Scientist: The target is a DUF4325 domain-containing protein from Methylacidimicrobium.

Target sequence: MTHEFFMKELFGCFLADGDQANAFRFNEVEAKTSLGSLIVFDFEGVTNMTESFSNALFGNLAEDHPFDLIDRVRFKNCSPLIRGFLVSAVSHGIERGKRLARSE

Starting nanobody, numbered sequentially: QVQLQESGGGLVQAGGSLRLSCAASGSILSILRMDWDRQAPGKQRELVATIIANGITNYADSVKGRFTISRDNAKNTVYLQMNSLKPEDTAVYYCNAKVFSPSDLMGEYWGQGTQVTVSS

Modelled complex:
Amino acid sequence: MTHEFFMKELFGCFLADGDQANAFRFNEVEAKTSLGSLIVFDFEGVTNMTESFSNALFGNLAEDHPFDLIDRVRFKNCSPLIRGFLVSAVSHGIERGKRLARSE
Amino acid sequence: QVQLQESGGGLVQAGGSLRLSCAASGSILSILRMDWDRQAPGKQRELVATIIANGITNYADSVKGRFTISRDNAKNTVYLQMNSLKPEDTAVYYCNAKVFSPSDLMGEYWGQGTQVTVSS
Repeated sequence: MTHEFFMKELFGCFLADGDQANAFRFNEVEAKTSLGSLIVFDFEGVTNMTESFSNALFGNLAEDHPFDLIDRVRFKNCSPLIRGFLVSAVSHGIERGKRLARSE
Repeated sequence: QVQLQESGGGLVQAGGSLRLSCAASGSILSILRMDWDRQAPGKQRELVATIIANGITNYADSVKGRFTISRDNAKNTVYLQMNSLKPEDTAVYYCNAKVFSPSDLMGEYWGQGTQVTVSS
């Protein structure tokens, strides 16, 4: 099953609230990826994002569930600025996940 | 545009070794996952080895202990060291990558393959 999230409709054109992002990740995104769903994040009309938002949603998803992110998550209609935040958050999240697993 | 090119295949006797390379070129922001798959004639393609961006690896049971996947991030290149080769390892070996690129965020790309033939 594929679920599309229209980020402007959910959060507005400026994705800034990390607490909202964190709640959404847990309640909506991880709930669906854990069941094998494909997720599409559509950024049409989104003009900016903070590191707080991008890390809370995409960084933490990459940290906790890197294979789910790589295999099941896709991004649409991203400006160059949004792409930069996504690349940074996902890359750092994957690296953090390795470090946490080794520090038992 | 991202392109993958495999190399290092060839003919080798059982018990021998080969090292495959997969070089990624084009506009790449980061490589999230690289796989080696193989396909023998008349059979389905099977996953052989995986490496993700943080260095975690996984292997098919049939090659575990004999094959090692590694990568050189500076060269955008992934290697498959194949030791103790068996006739059953004979196949076309393909690399596959999931990458961030400017043109296709989370794009998936395949190489054209390199033949490995293991004689008994």

All structures and effects on binding discussed here are computed predictions, not measurements.

What does Lys98→Leu do in the binder's CDR3?

Colleague: It is expected to reduce affinity, so the starting design stays. The lysine lies against target Ile70 and forms a salt bridge with target Asp71. The mutant has no reliably modelled pose, so a preference for positive charge here is only an inference.

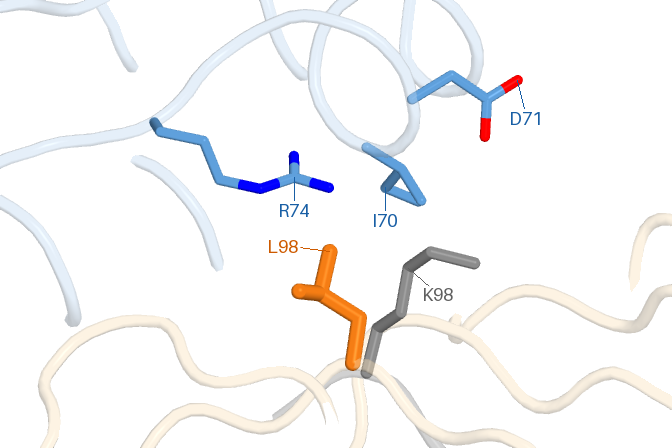
Lys98→Leu, with the old side chain gray, the new one orange, and target Ile70, Asp71 and Arg74 blue. The close-ups each come from a single predicted structure, whose polar contacts are dashed; the text goes by what most predictions agree on, which may be fewer bonds.

Scientist: What about Ser30→Lys in CDR1?

Colleague: This mutant is expected to be a stronger binder and becomes the running best. Both serine and lysine only graze target Ser91, so the contacts don't explain the gain.

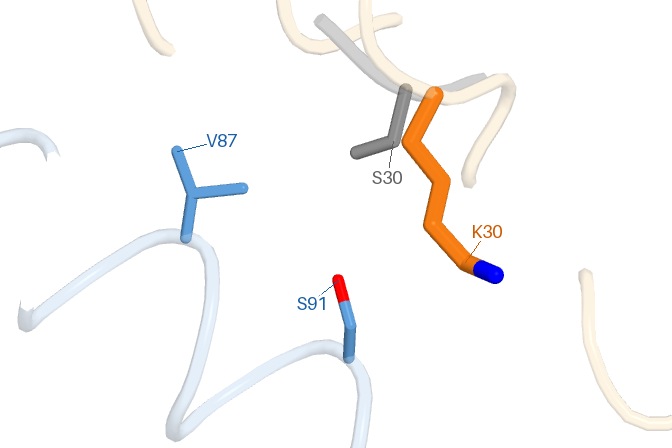
Ser30→Lys, with target Val87 and Ser91.

Scientist: And Arg33→Lys, in the same loop?

Colleague: It is expected to enhance affinity and is carried forward. Either residue rests on target Ile70 and pairs with target Asp71. Lysine's smaller charged group may fit this spot better while preserving the salt bridge.

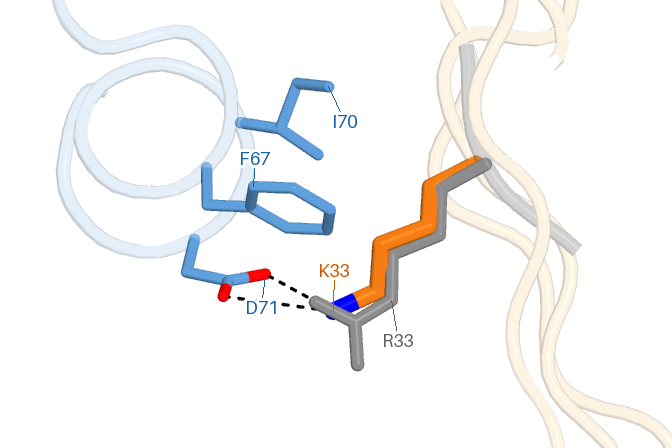
Arg33→Lys, with target Phe67, Ile70 and Asp71.

Scientist: How does Thr50→Trp + Ile52→Lys + Phe100→Ile fare, across CDR2 and CDR3?

Colleague: It is expected to be a far weaker binder and is dropped. In the running best, Thr50 brushes target Phe67, Ile52 covers target Pro66, Phe67 and Ile70, and Phe100 sits on target Val87 and Val90. The mutant can't be placed with confidence. Putting lysine against a hydrophobic patch is plausibly costly, but the three effects can't be separated.

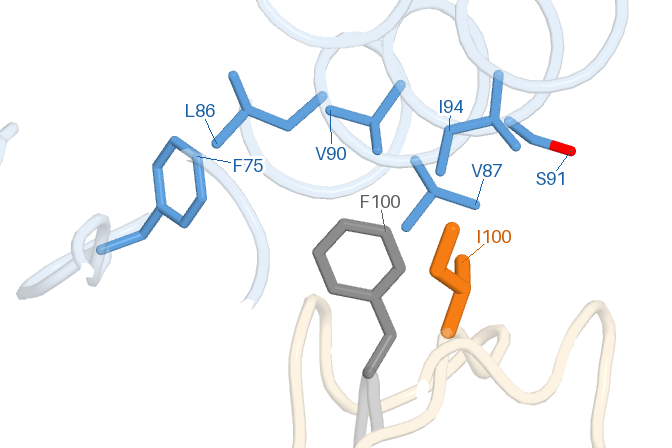
Phe100→Ile, with target Phe75, Leu86, Val87, Val90, Ser91 and Ile94.

Scientist: What happens with Asn54→Asp in CDR2?

Colleague: That is expected to reduce affinity sharply, so asparagine stays. It hydrogen-bonds to the backbone of target Ile94 and lies against target Ile94 and Lys98. Aspartate keeps contact with that lysine but loses Ile94 and brings a negative charge near target Glu95. Repulsion and the loss of a hydrogen-bond donor probably both matter. Binder Leu105 also loses target Leu86.

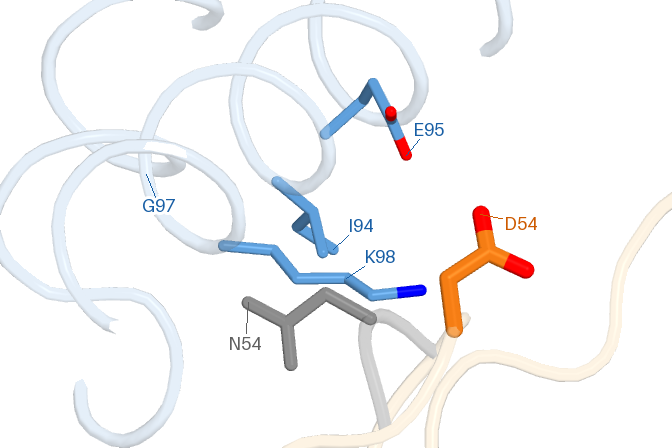
Asn54→Asp, with target Ile94, Glu95, Gly97 and Lys98.

Scientist: And Lys30→Arg + Leu32→Lys + Ala53→Gly, in CDR1 and CDR2?

Colleague: This is expected to be a much weaker binder, and the running best stands. Beforehand, Lys30 rests on target Ser91, Leu32 meets target Ile70, and Ala53 skims target Ile94. No dependable pose emerges afterwards. A charge replacing leucine beside that nonpolar Ile70 is one suspect, though no mutation is isolated.

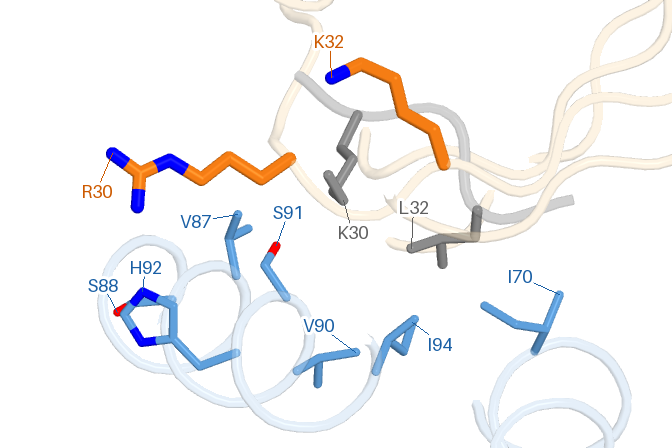
Lys30→Arg + Leu32→Lys, with target residues including Ile70, Val87, Val90, Ser91 and Ile94.

Scientist: What does Ile52→Tyr do in CDR2?

Colleague: It is expected to reduce affinity greatly and isn't kept. Tyrosine retains target Phe67 and Ile70 and adds a hydrogen bond to target Asp71, but leaves target Pro66. Some contacts appear elsewhere, yet binder Asn54 loses both its hydrogen bond and its packing with target Ile94. The bulky ring may shift the loop, costing more than the new contacts return.

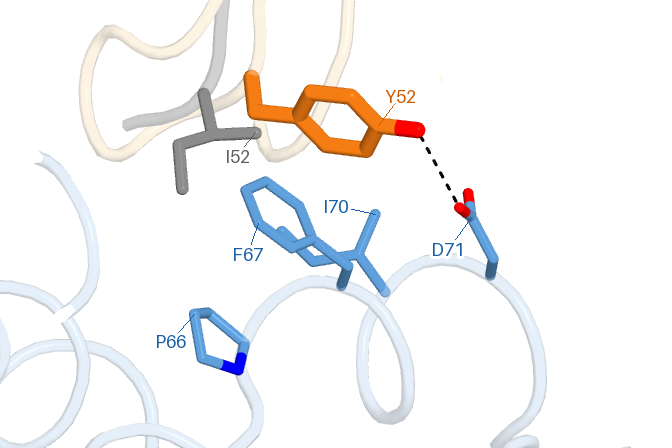
Ile52→Tyr, with target Pro66, Phe67, Ile70 and Asp71.

Scientist: How about Lys98→Arg in the binder's CDR3?

Colleague: It is expected to enhance affinity, giving a new running best. Arginine stays on target Ile70 but gives up the salt bridge to target Asp71 and approaches the positive target Arg74. Binder Arg71 also comes near target Lys98, another like-charge pair. These contacts don't account for the gain, but they suggest this position's salt bridge is dispensable.

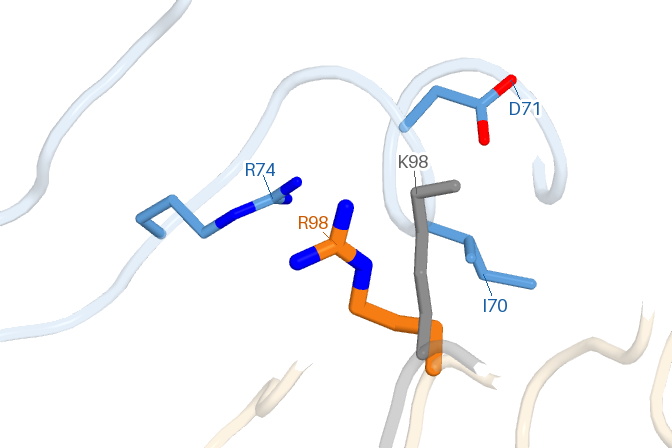
Lys98→Arg, with target Ile70, Asp71 and Arg74.

Scientist: And Leu32→Tyr in CDR1?

Colleague: The mutant is expected to be a weaker binder, so leucine remains. Tyrosine keeps target Ile70, reaches target Val90, Ser91 and Ile94, and hydrogen-bonds to that serine and the backbone of target Val87. However, binder Lys30 loses target Ser91, binder Met106 loses target Leu69, and binder Phe100 moves from target Val90 to Phe75 and Leu86. The larger side chain seems to gain contacts at its neighbours' expense.

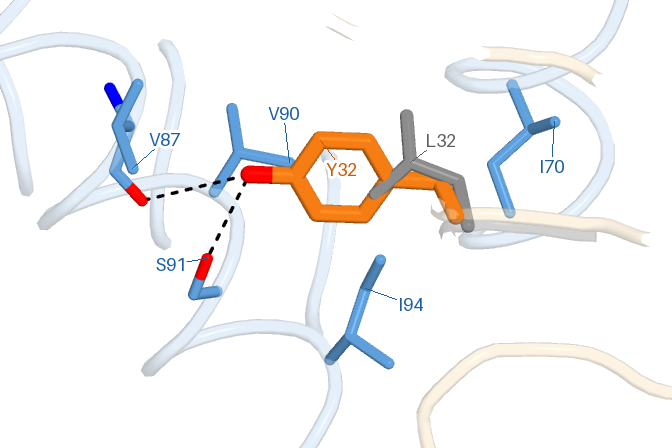
Leu32→Tyr, with target Ile70, Val87, Val90, Ser91 and Ile94.

Scientist: What comes of Phe100→Pro in CDR3?

Colleague: It is expected to reduce affinity and is set aside. Phenylalanine covers target Val87 and Val90, whereas proline hardly reaches target Arg83 and Val87. Binder Ser101 and Leu105 gain contacts, but binder Met106 loses target Phe75. Proline is probably too small for this hydrophobic surface and may also reshape the loop.

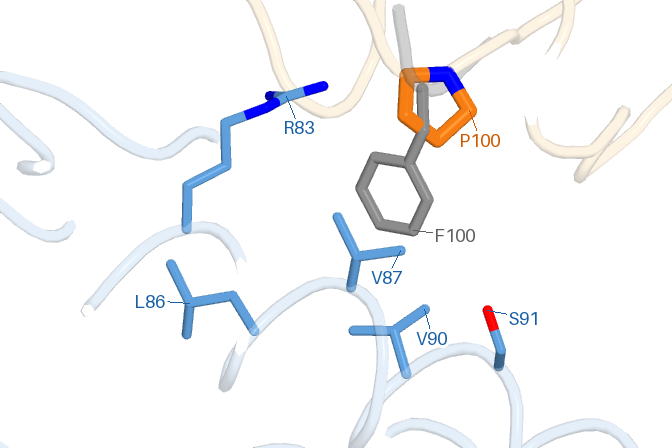
Phe100→Pro, with target Arg83, Leu86, Val87, Val90 and Ser91.

Scientist: And Ile56→Thr in CDR2?

Colleague: Affinity is expected to be about the same, and the running best keeps isoleucine. Both residues lie against target Phe67, so a smaller, more polar branched side chain appears sufficient.

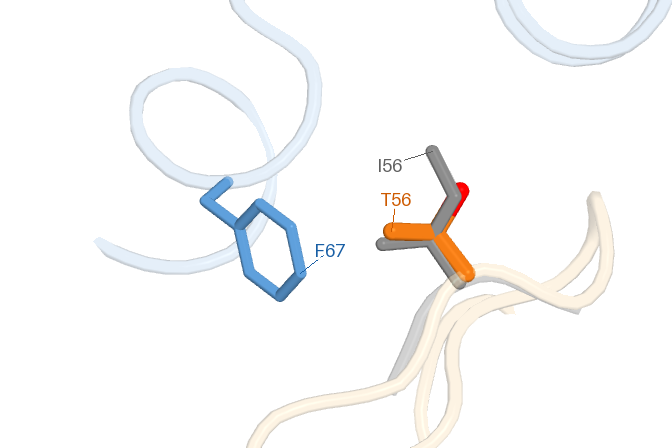
Ile56→Thr, with target Phe67.

Scientist: What about Ala53→Asn + Val99→Gly + Pro102→Glu, in CDR2 and CDR3?

Colleague: That combination is expected to be a weaker binder and is discarded. Position 53 still grazes target Ile94 and Glu95, position 102 still grazes target Arg83, and position 99 has no stable contact either way. Binder Lys33 and Ser101 even gain contacts, so the interface offers no clear explanation. Adding glycine while removing proline might make CDR3 too flexible.

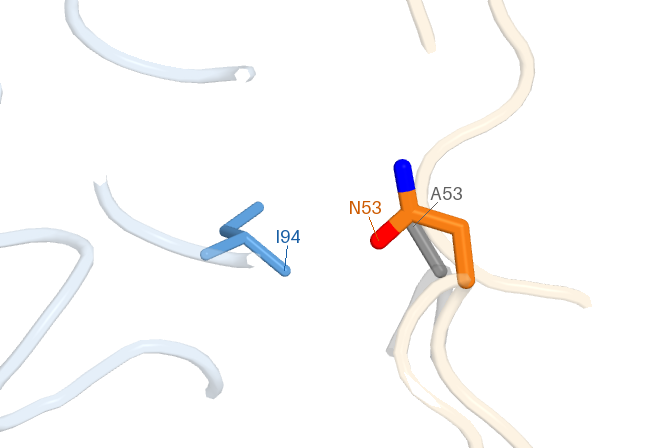
Ala53→Asn, with target Ile94.

Scientist: How does Ile52→Leu fare?

Colleague: It is expected to reduce affinity, so isoleucine stays. Leucine holds target Pro66 and Phe67 but misses target Ile70. The two side chains are the same size, which suggests that this patch is sensitive to where they branch.

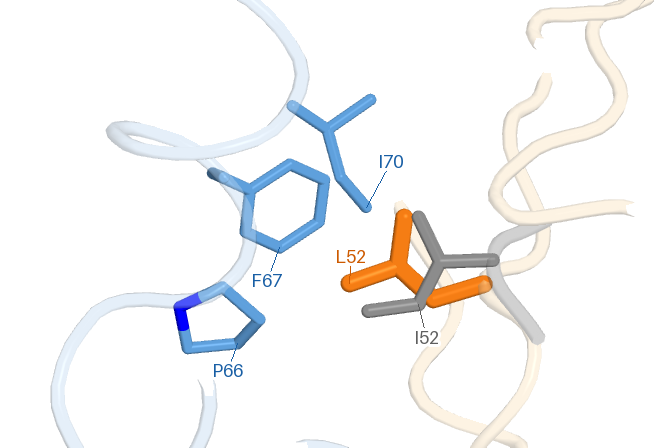
Ile52→Leu, with target Pro66, Phe67 and Ile70.

Scientist: And Ala53→Ser + Val99→Leu + Asp104→Glu, in CDR2 and CDR3?

Colleague: This mutant is expected to be a stronger binder, and all three mutations carry forward. Serine skims target Ile94 and Glu95 as alanine does, and position 99 still lacks a lasting contact. Glutamate just reaches target Arg83, which the shorter aspartate doesn't steadily touch, perhaps adding some charge attraction. Binder Asn54 also gains a backbone hydrogen bond to target Lys98. No single mutation can take the credit.

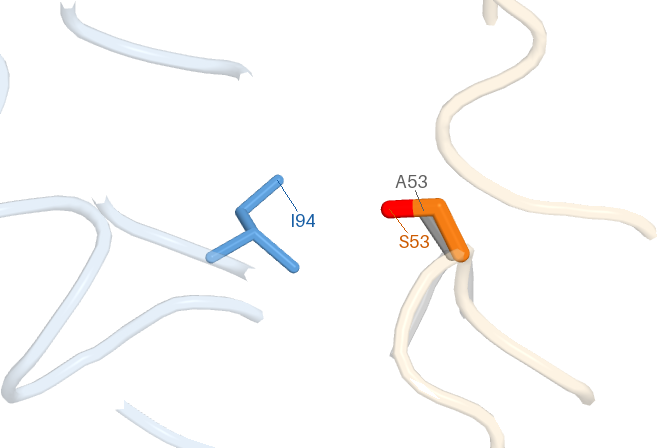
Ala53→Ser, with target Ile94.

Scientist: What does Lys33→Ala + Ile52→Leu + Ser101→Gly do, with one mutation in each CDR?

Colleague: It is expected to reduce affinity steeply and isn't adopted. Alanine still touches target Ile70 but can't form the salt bridge to target Asp71, and Leu52 again misses that isoleucine. Gly101 makes a backbone hydrogen bond to target Arg83, which serine only brushes. Leu52 is already unfavorable alone, and the lost bridge plausibly adds to the cost.

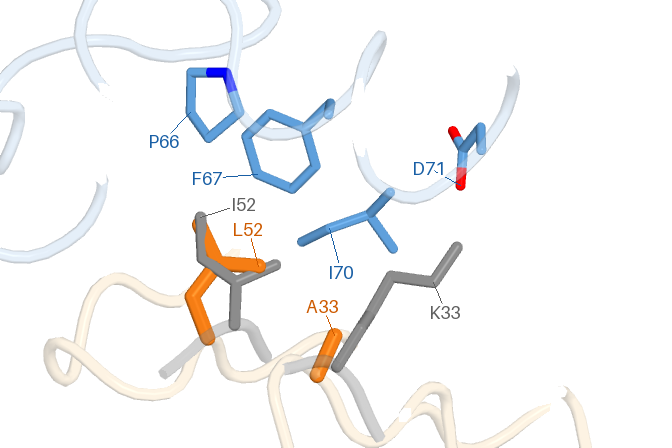
Lys33→Ala + Ile52→Leu, with target Pro66, Phe67, Ile70 and Asp71.

Scientist: And Lys33→Val by itself?

Colleague: It is expected to be a far weaker binder, so lysine is retained. Valine keeps target Ile70 but loses the salt bridge to target Asp71. Binder Asn54 also loses its hydrogen bond to target Lys98, and binder Arg98 its packing against target Arg74. Hydrophobic contact alone apparently can't replace the charge at position 33.

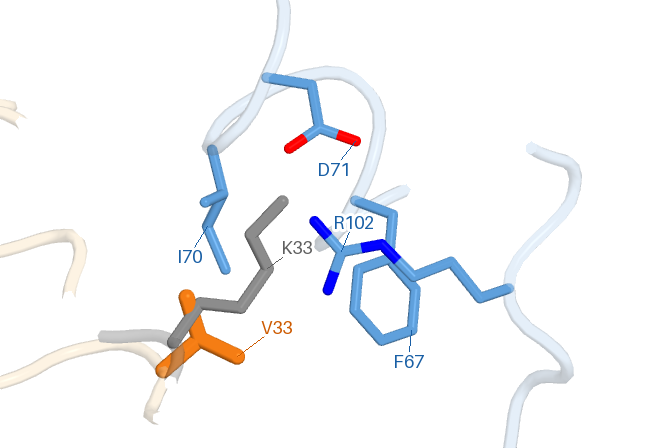
Lys33→Val, with target Phe67, Ile70, Asp71 and Arg102.

Scientist: Which design is best overall?

Colleague: The one carrying Ser30→Lys + Arg33→Lys + Ala53→Ser + Lys98→Arg + Val99→Leu + Asp104→Glu. It is expected to be a far stronger binder than the start, and its interface is predicted with confidence.

Final sequence: QVQLQESGGGLVQAGGSLRLSCAASGSILKILKMDWDRQAPGKQRELVATIISNGITNYADSVKGRFTISRDNAKNTVYLQMNSLKPEDTAVYYCNARLFSPSELMGEYWGQGTQVTVSS

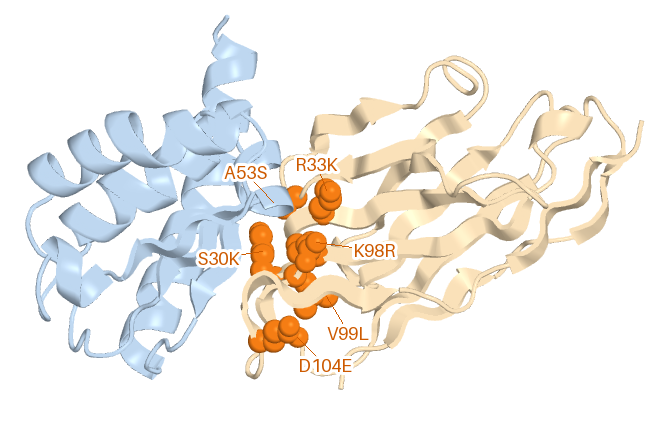
The final complex, with the target pale blue, the binder pale orange, and side chains that differ from the start as orange spheres.

Scientist: So what does this target want from a binder?

Colleague: The predictions favor closely fitted hydrophobic contacts supported by a few polar ones. Target Ile70 is the hub, surrounded by binder Leu32, Lys33, Ile52, Arg98 and Met106. Position 33 does best with lysine pairing with target Asp71, and position 52 with isoleucine spanning target Pro66, Phe67 and Ile70. Position 54 favors a neutral asparagine bonding to the backbone of target Ile94.

In CDR3, Phe100, Leu105 and Met106 cover target Leu69, Phe75, Leu86, Val87 and Val90, while the backbone of Pro102 bonds to target Arg83. Arginine at binder position 98 and lysine at 30 are favored for unclear reasons, and 56 tolerates threonine.

The predictions argue against removing the charge at binder position 33, placing an acid at 54, or using leucine at 98 or proline at 100. They also disfavor tyrosine at 32 or 52, where new hydrogen bonds come with the loss of neighbouring contacts.